Designing a minibinder against a bacterial 2,3,4,5-tetrahydropyridine-2,6-dicarboxylate N-acetyltransferase

Target sequence: MPERAIHGLFKRALQTLARVAPGAKSLRVTLHRWRGVTIGEGAWIGYDVILETSRPHLVRIGARSVISIRAMFVAHFRGAEGITVEDDVFIGPGAIILPNVTIGRGAVVTAGSVVSSSVPPMTVVQGNPARPIAMCGVTLAGDHTLAAFYRSLRPIKKAPRAER

Starting binder, 92 residues: HSADDEQNDRNDDEVMKALIKILLDIEIGAPKETVEELKEKIGKLIDFADKSGLLTKAQVAELRAALAAAKSEADLIKVIQTTIRFLQDNAN

Predicted starting complex, target first:
Amino acid sequence: MPERAIHGLFKRALQTLARVAPGAKSLRVTLHRWRGVTIGEGAWIGYDVILETSRPHLVRIGARSVISIRAMFVAHFRGAEGITVEDDVFIGPGAIILPNVTIGRGAVVTAGSVVSSSVPPMTVVQGNPARPIAMCGVTLAGDHTLAAFYRSLRPIKKAPRAER
Amino acid sequence: HSADDEQNDRNDDEVMKALIKILLDIEIGAPKETVEELKEKIGKLIDFADKSGLLTKAQVAELRAALAAAKSEADLIKVIQTTIRFLQDNAN
């Protein structure tokens, strides 16, 4: 087999194993790092997560960020700049992160959201396409308490992507 | 801003904050409440939003029907998300 074909099979096997392997902060993270995903310390990777099957080097995940069950990162396009998740980000269950976005520090992507544009820091987004619904003053991921996070929320009345 | 506009902004913020809290509690697996208890909480928020003039009568009817039909946390997520969307649309 050509060396490139062997590397491709290896990377696909690691993605498949990482979807079911135990150890959200340990083995699953290690498997994705071996695939070439950049992952910061303390990151949490849920079950059934897909971190760009073809070009894993296009994905960066910051420290202490949480990638919940069944989230999907699609970064591979010719000339794509990839996906960057900054530190202390929470990506909710089943969220889809599309190419060429940066998800700013402390942002929260709610369940099932489709992120097609970059998310500012400390911003809660929802929907398809994902739109800001609140700002937060402390992070949901990381060392802050859940109560402090909820207390810090400042709802957003206008979606910045809609002309009204 | 009139005083009525400021009260509506505060009521909107209160409802939005409470809805986002329930939404994220479900997503992180934190709620201690049953689905039925969560339906009651969401229903009270819809009622408050209705009484506060934050939702149209048609929107309230749609949300109440969806809430009554909800049987799972996934169903509740959809009701909450729709309510948040309506509140944001109406605030413009």
């Amino acid at each position: 087999m050509p060396e490139r074909a062997i590397h491709g099979l290896f990377k696909r096997a690691l993605q498949t194993l990482a979807r079911v392997a135990p150890g959200a902060k340990s083995l699953r993270v290690t498997l994705h790092r071996w695939r070439g995903v950049t992952i910061g310390e303390g990151a949490w990777i849920g079950y059934d997560v897909i971190l760009e099957t073809s070009r894993p080097h296009l994905v960066r995940i910051g420290a202490r960020s949480v990638i919940s069950i069944r989230a999907m990162f699609v970064a591979h396009f010719r000339g794509a700049e990839g996906i960057t998740v900054e530190d202390d980000v929470f990506i909710g269950p089943g969220a889809i992160i599309l190419p060429n976005v940066t998800i700013g520090r402390g942002a929260v992507v709610t369940a099932g959201s489709v992120v097609s544009s970059s998310v500012p820091p400390m911003t809660v987004v929802q929907g398809n396409p994902a739109r800001p619904i609140a700002m937060c003053g402390v992070t949901l991921a990381g060392d802050h308490t859940l109560a402090a996070f909820y207390r810090s929320l400042r709802p957003i009345k206008k979606a910045p992507r809609a002309e009204r | 801003h009139s005083a009525d506009d400021e009260q509506n902004d505060r009521n909107d913020d209160e409802v939005m904050k409470a809805l986002i809290k329930i939404l994220l509690d479900i997503e992180i697996g934190a709620p201690k409440e049953t689905v039925e208890e969560l339906k009651e909480k969401i229903g009270k928020l819809i009622d408050f939003a209705d009484k506060s003039g934050l939702l149209t009568k048609a929107q309230v009817a749609e949300l109440r029907a969806a809430l009554a039909a909800a049987k799972s946390e996934a169903d509740l997520i959809k009701v909450i998300q729709t309510t948040i969307r309506f509140l944001q649309d109406n605030a413009n």

The site combines strand residues of the target (including Val108, Gln126, Ile133 and Leu153), a helix carrying Leu146, Phe149 and Tyr150, and loops that supply Phe90, Pro93, Thr110, Ala111 and Lys157. The binder meets it mainly with helices 1 and 4. All the structures here are computed models, and every binding outcome is a prediction drawn from them, not a measurement.

Each design is made from the best one so far, which I call the baseline, and is judged against it. Swaps always refer to the binder.

Design 1. The swap is K21M, in helix 1. The binder's Lys21 lies against the target's Tyr150 and hydrogen bonds to it through its own backbone. Relative to the baseline, K21M leaves the predicted association about the same. Met21 keeps both interactions, which suggests that the positive charge matters little here. The baseline stays.

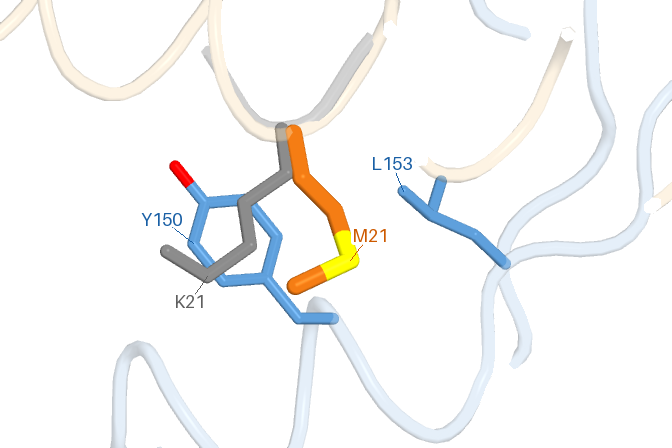
K21M beside the target's Tyr150 and Leu153, with the old side chain in gray, the new one in orange and target residues in blue. Throughout, dashed lines are the polar contacts of just the one model drawn; only those that persist from model to model count as bonds in the text.

Design 2. D13E lengthens a helix 1 aspartate that forms a salt bridge with the target's Lys157. The way I see it, this is a non-event for predicted binding. Glu13 rests against the target's Pro155 instead, while the binder's Asp9 picks up a salt bridge to Lys157. One acid seems able to cover for another. The swap is not kept.

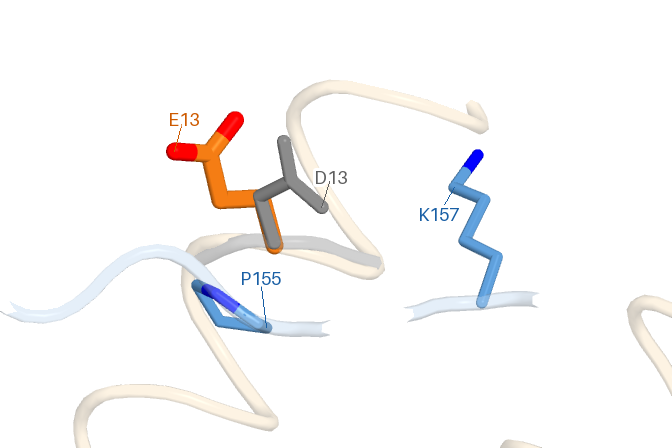
D13E with the target's Pro155 and Lys157.

Design 3. E27L replaces a helix 1 glutamate that sits against the target's Pro93, Thr110 and Ala111 and hydrogen bonds to the Ala111 backbone. The effect on predicted binding is strongly negative. No reliable bound arrangement emerges, so there are no new contacts to read. My inference is that this spot wants a polar tip, since a leucine side chain cannot hydrogen bond to the target's backbone. Glu27 stays.

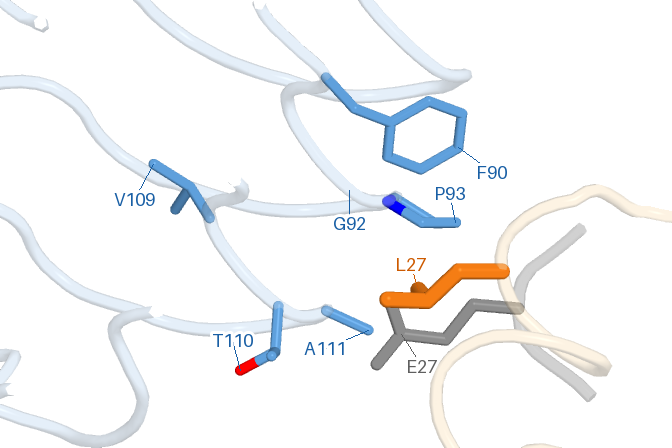
E27L among the target's Phe90, Pro93, Thr110 and Ala111.

Design 4. I20T changes a helix 1 isoleucine that nestles against the target's Ile133 and Leu153. Compared with the baseline, it greatly weakens the modelled association. Again the binder cannot be placed with confidence. Threonine is branched like isoleucine but smaller and more polar, so it probably covers this greasy patch poorly. Ile20 stays.

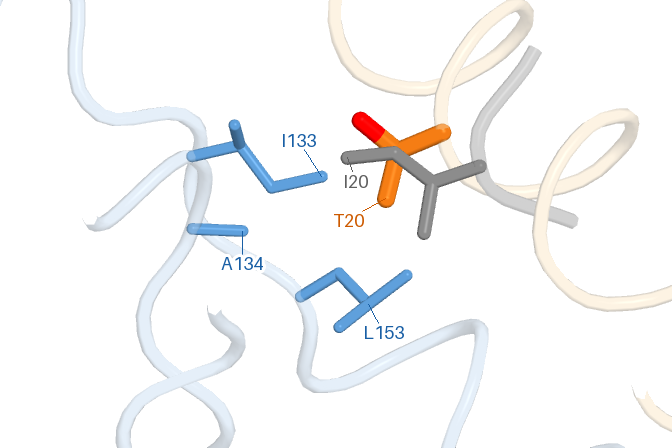
I20T with the target's Ile133, Ala134 and Leu153.

Design 5. D13N comes together with D89E. The binder's Asp13 pairs with the target's Lys157, and Asp89, in helix 4, pairs with the target's Arg164. As I read it, the two swaps amount to no real change in predicted binding. Asn13 still hydrogen bonds to Lys157, while Glu89 finds no lasting partner. Neither salt bridge looks essential, perhaps because water competes well for charges at the edge of an interface. The baseline is unchanged.

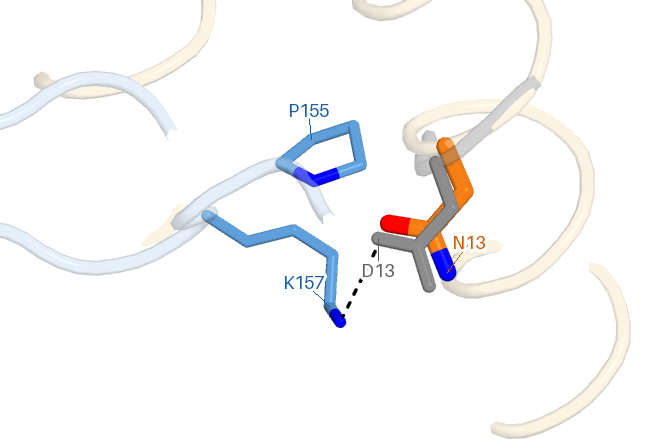
D13N with the target's Pro155 and Lys157.

Design 6. D89N, on its own, removes the charge that pairs with the target's Arg164. Its effect on computed binding is about neutral. Asn89 makes no persistent contact with the target, so the original salt bridge probably contributes little. The swap is left behind.

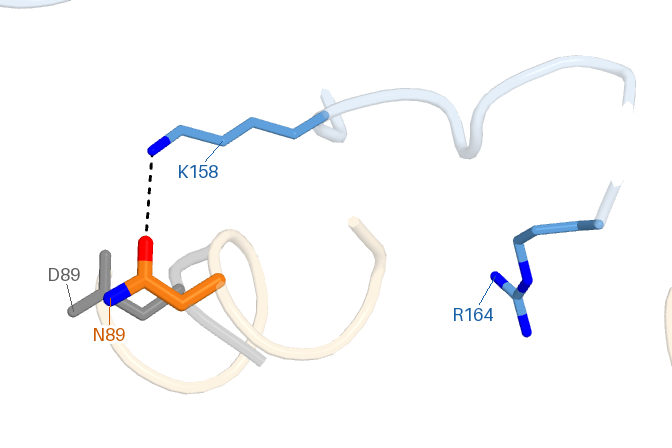
D89N with the target's Lys158 and Arg164.

Design 7. This combines K21Y, E27M and I84S. In the baseline, Lys21 meets the target's Tyr150, Glu27 bonds to its Ala111 backbone, and Ile84 in helix 4 leans on its Ile133. Together the swaps weaken the predicted association. The binder shifts, with Tyr21 touching Leu146 and Tyr150, Met27 lying against Phe90, Gly92 and Pro93, and Ser84 hydrogen bonding to Gln126. The bond to Ala111 from position 27 is gone, as are the backbone bonds from binder positions 21 and 25 to Tyr150. That fits a need for a polar tip at 27, but no single swap can be blamed. None is kept.

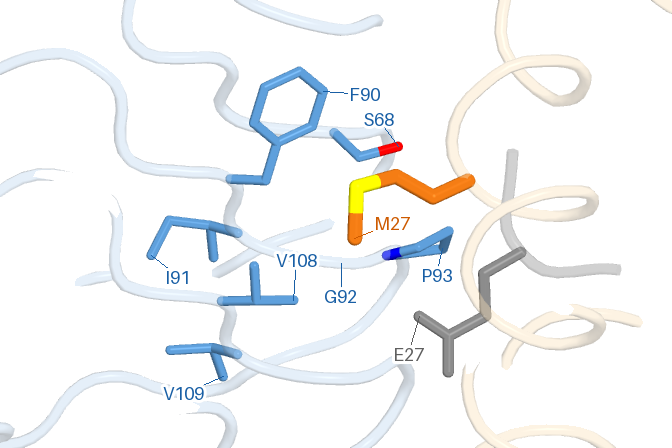
E27M near the target's Phe90, Gly92, Pro93 and Val109.

Design 8. D9N and K21N each remove a charge from helix 1, where Asp9 touches the target's Lys157 and Lys21 touches its Tyr150. To my eye, the pair is a wash for predicted binding. Both asparagines preserve the old contacts, including the backbone bond from position 21. Since methionine is also tolerated there, that position seems to need no particular charge. The baseline stands.

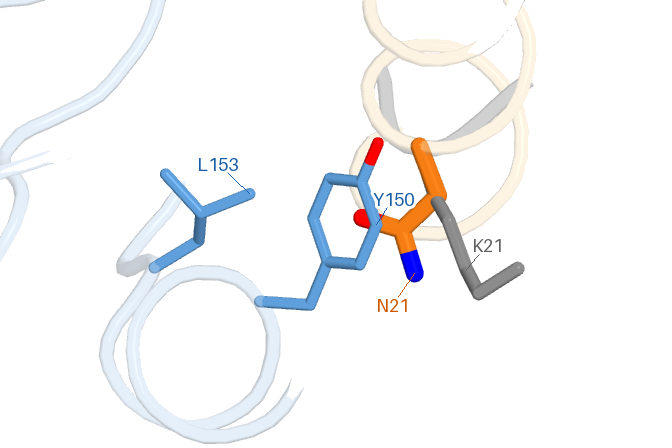
K21N with the target's Tyr150 and Leu153.

Design 9. The swaps are K17R and E27Q. The binder's Lys17, in helix 1, bonds to the backbone of the target's Arg151 and touches Leu153, while Glu27 bonds to the Ala111 backbone. The net effect on modelled binding is roughly neutral. Arg17 bonds to the Leu153 backbone instead and reaches Pro155. Gln27 keeps the Ala111 bond, adds one to the Val109 backbone, and also touches Phe90 and Gly92. Set beside leucine and methionine, this suggests that hydrogen bonding matters more than charge at 27. Neither swap is adopted.

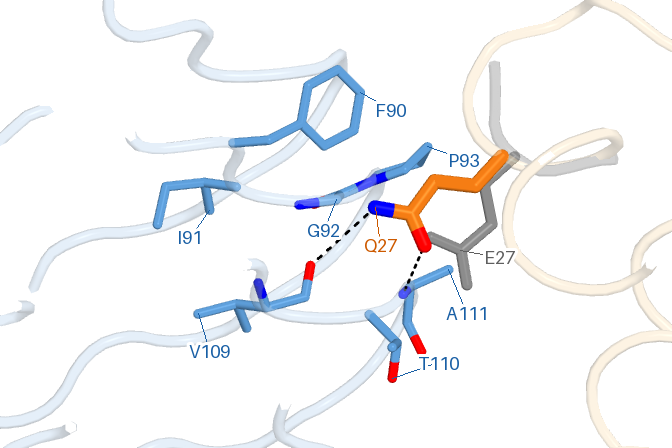
E27Q among the target's Phe90, Pro93, Val109, Thr110 and Ala111.

Design 10. D12Y, D13N and K17H all fall in helix 1. Asp12 rests against the target's Lys157, Asp13 forms a salt bridge with it, and Lys17 contacts Arg151 and Leu153. Relative to the baseline, the trio strengthens the predicted association. Tyr12 lies along Ile156 and Lys157 and bonds to the Ile156 backbone. His17 bonds to the Tyr150 backbone and stays against Leu153. Asn13 only grazes Pro155, and the binder's Asp9 takes over the Lys157 salt bridge. A ring at 12 plausibly covers more of this loop than aspartate can, although the credit belongs to the set. All three swaps enter the new baseline.

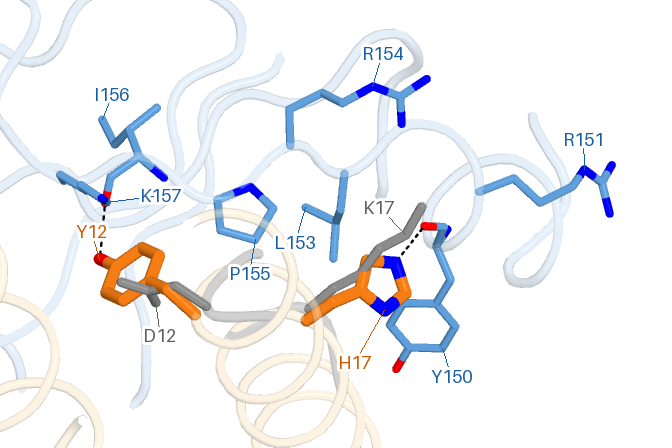
K17H and D12Y along the target's Tyr150, Arg151, Leu153, Ile156 and Lys157.

Design 11. Here the swaps are M16W, K21I and E27Q. Met16, in helix 1, sits against the target's Pro155, Lys21 against Tyr150, and Glu27 against Pro93, Thr110 and Ala111. The way I see it, this is a heavy loss for predicted binding. Trp16 spreads over Ala134 and Leu153 through Pro155, and the binder moves. Ile21 lacks the backbone bond to Tyr150, and Gln27 keeps its Ala111 bond but leaves Pro93 and bonds to Gln126. The binder's Tyr12 loses Ile156, and Asp9 loses its salt bridge. Because Gln27 is tolerated in design 9, I suspect the bulk at 16 or the branching at 21, though neither is tested alone. All three are dropped.

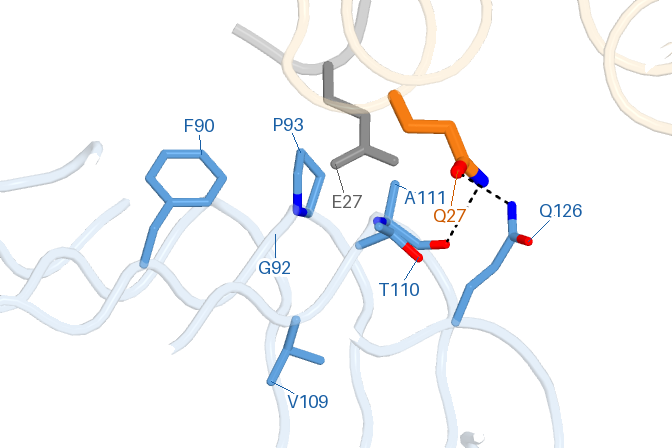
E27Q with the target's Pro93, Thr110, Ala111 and Gln126.

Design 12. Y12W is paired with D89E. Tyr12 touches the target's Ile156 and Lys157 and bonds to the Ile156 backbone, while Asp89, in this baseline, forms a salt bridge with the target's Arg131. The effect on predicted binding is positive. Trp12 gives up the hydrogen bond but extends across Pro155, Ile156 and Lys157, and Glu89 has no stable partner. The larger ring is the likelier cause, given that changes at 89 make little difference in designs 5 and 6, but it is not isolated. Both swaps carry forward.

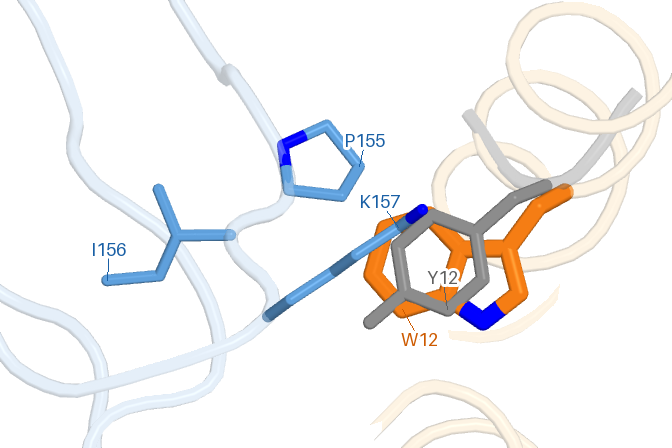
Y12W with the target's Pro155, Ile156 and Lys157.

Design 13. This one tries K21L and Q88F. Lys21 has its backbone bond to the target's Tyr150, and Gln88, in helix 4, bonds to the backbones of Pro132 and Ile156 while touching Ile133 and Lys157. Against the baseline, the pair sharply weakens the computed association. Phe88 touches Arg131, Lys157 and Ala159 but makes neither hydrogen bond. Leu21 still touches Tyr150 without bonding to it, and the binder's His17 and Leu24 lose their Tyr150 contacts. Losing the glutamine's grip on the backbone is a plausible cause, though Leu21 may share the blame. The baseline stays.

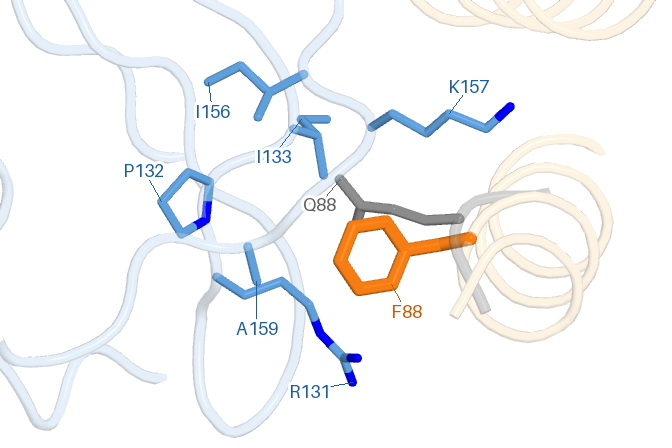
Q88F among the target's Arg131, Pro132, Ile133, Ile156, Lys157 and Ala159.

Design 14. D25P comes with N92Y. Asp25, in helix 1, hydrogen bonds to the target's Tyr150 through both side chain and backbone, and the binder's terminal Asn92 bonds to the Lys157 backbone. I read the pair as a large loss for predicted binding. Pro25 touches Tyr150 without those bonds, the backbone bond from the binder's Lys21 disappears too, and Tyr92 lies against Lys158. Proline has no backbone NH and tends to distort helices, so it is my main suspect, but the two swaps are not separated. Neither is kept.

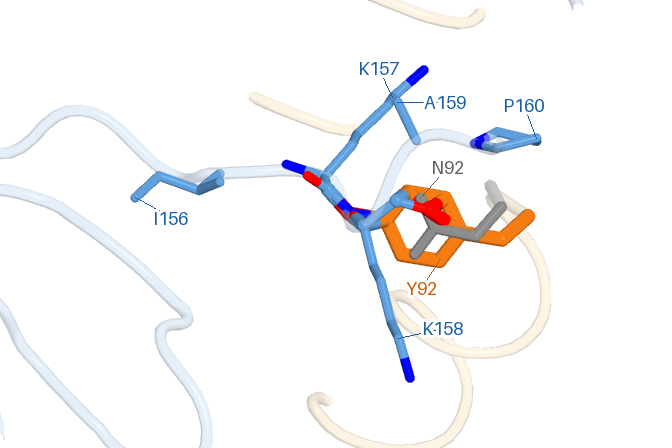
N92Y near the target's Lys157, Lys158 and Ala159.

Design 15. L23Q replaces a helix 1 leucine that rests against the target's Thr110. Its effect on modelled binding is positive. Gln23 hydrogen bonds to the target's Gln126, and the binder's Glu27 gains contact with Phe90, while its Gln81 gives up a backbone bond to Gln126. Here the swap stands alone, and the likely explanation is that an amide suits these polar neighbors better than a hydrocarbon does. It joins the baseline.

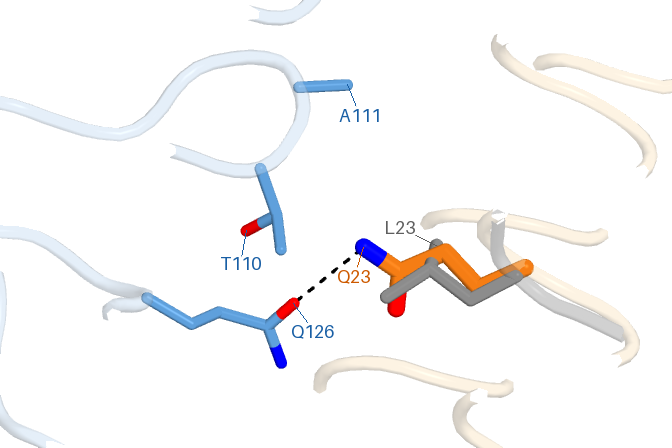
L23Q with the target's Thr110, Ala111 and Gln126.

Design 15 is the best overall, carrying D12W, D13N, K17H, L23Q and D89E relative to the start. It is predicted to bind far better than the starting binder, and its interface is modelled with confidence.

Final sequence: HSADDEQNDRNWNEVMHALIKIQLDIEIGAPKETVEELKEKIGKLIDFADKSGLLTKAQVAELRAALAAAKSEADLIKVIQTTIRFLQENAN

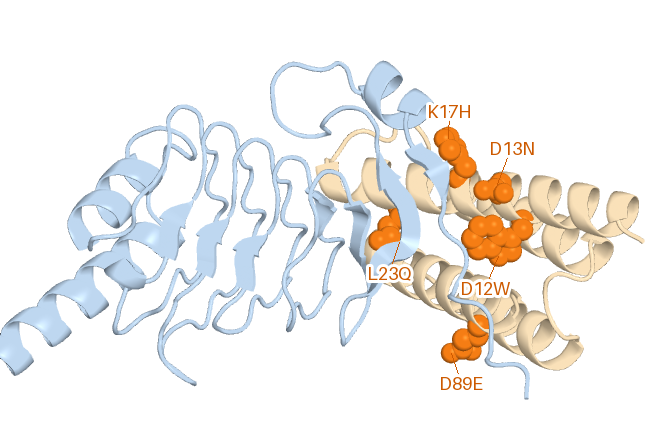
The whole final complex, with the target in pale blue, the binder in pale orange and the side chains that differ from the start as orange spheres.

So what does this target want? The predictions favor a binder whose helix 1 mixes hydrophobic contact with well-placed hydrogen bonds. The clearest evidence, from single swaps, is for isoleucine at 20 against the target's Ile133 and Leu153, a hydrogen-bonding side chain at 27 reaching the Ala111 backbone, and glutamine at 23 facing Gln126. Glutamate serves at 27, and glutamine can be tolerated.

Combined swaps also favor a large aromatic at 12 over the target's Pro155 to Lys157, with histidine at 17. They argue for keeping Met16, Asp25 beside the target's Tyr150, and Gln88 bonded to the Pro132 and Ile156 backbones. The binder's Leu24, Ile28 and Gln81 also sit in the modelled interface, but are never varied.

The charges at 9, 13, 21 and 89 appear dispensable, although position 21 is not entirely free: methionine and asparagine preserve its backbone bond to Tyr150, while tyrosine, isoleucine and leucine appear only in designs that lose that bond and are predicted to bind less well. The predictions disfavor a small polar residue at 20 and a nonpolar one at 27 and, with less certainty about the culprit, tryptophan at 16, proline at 25 and phenylalanine at 88.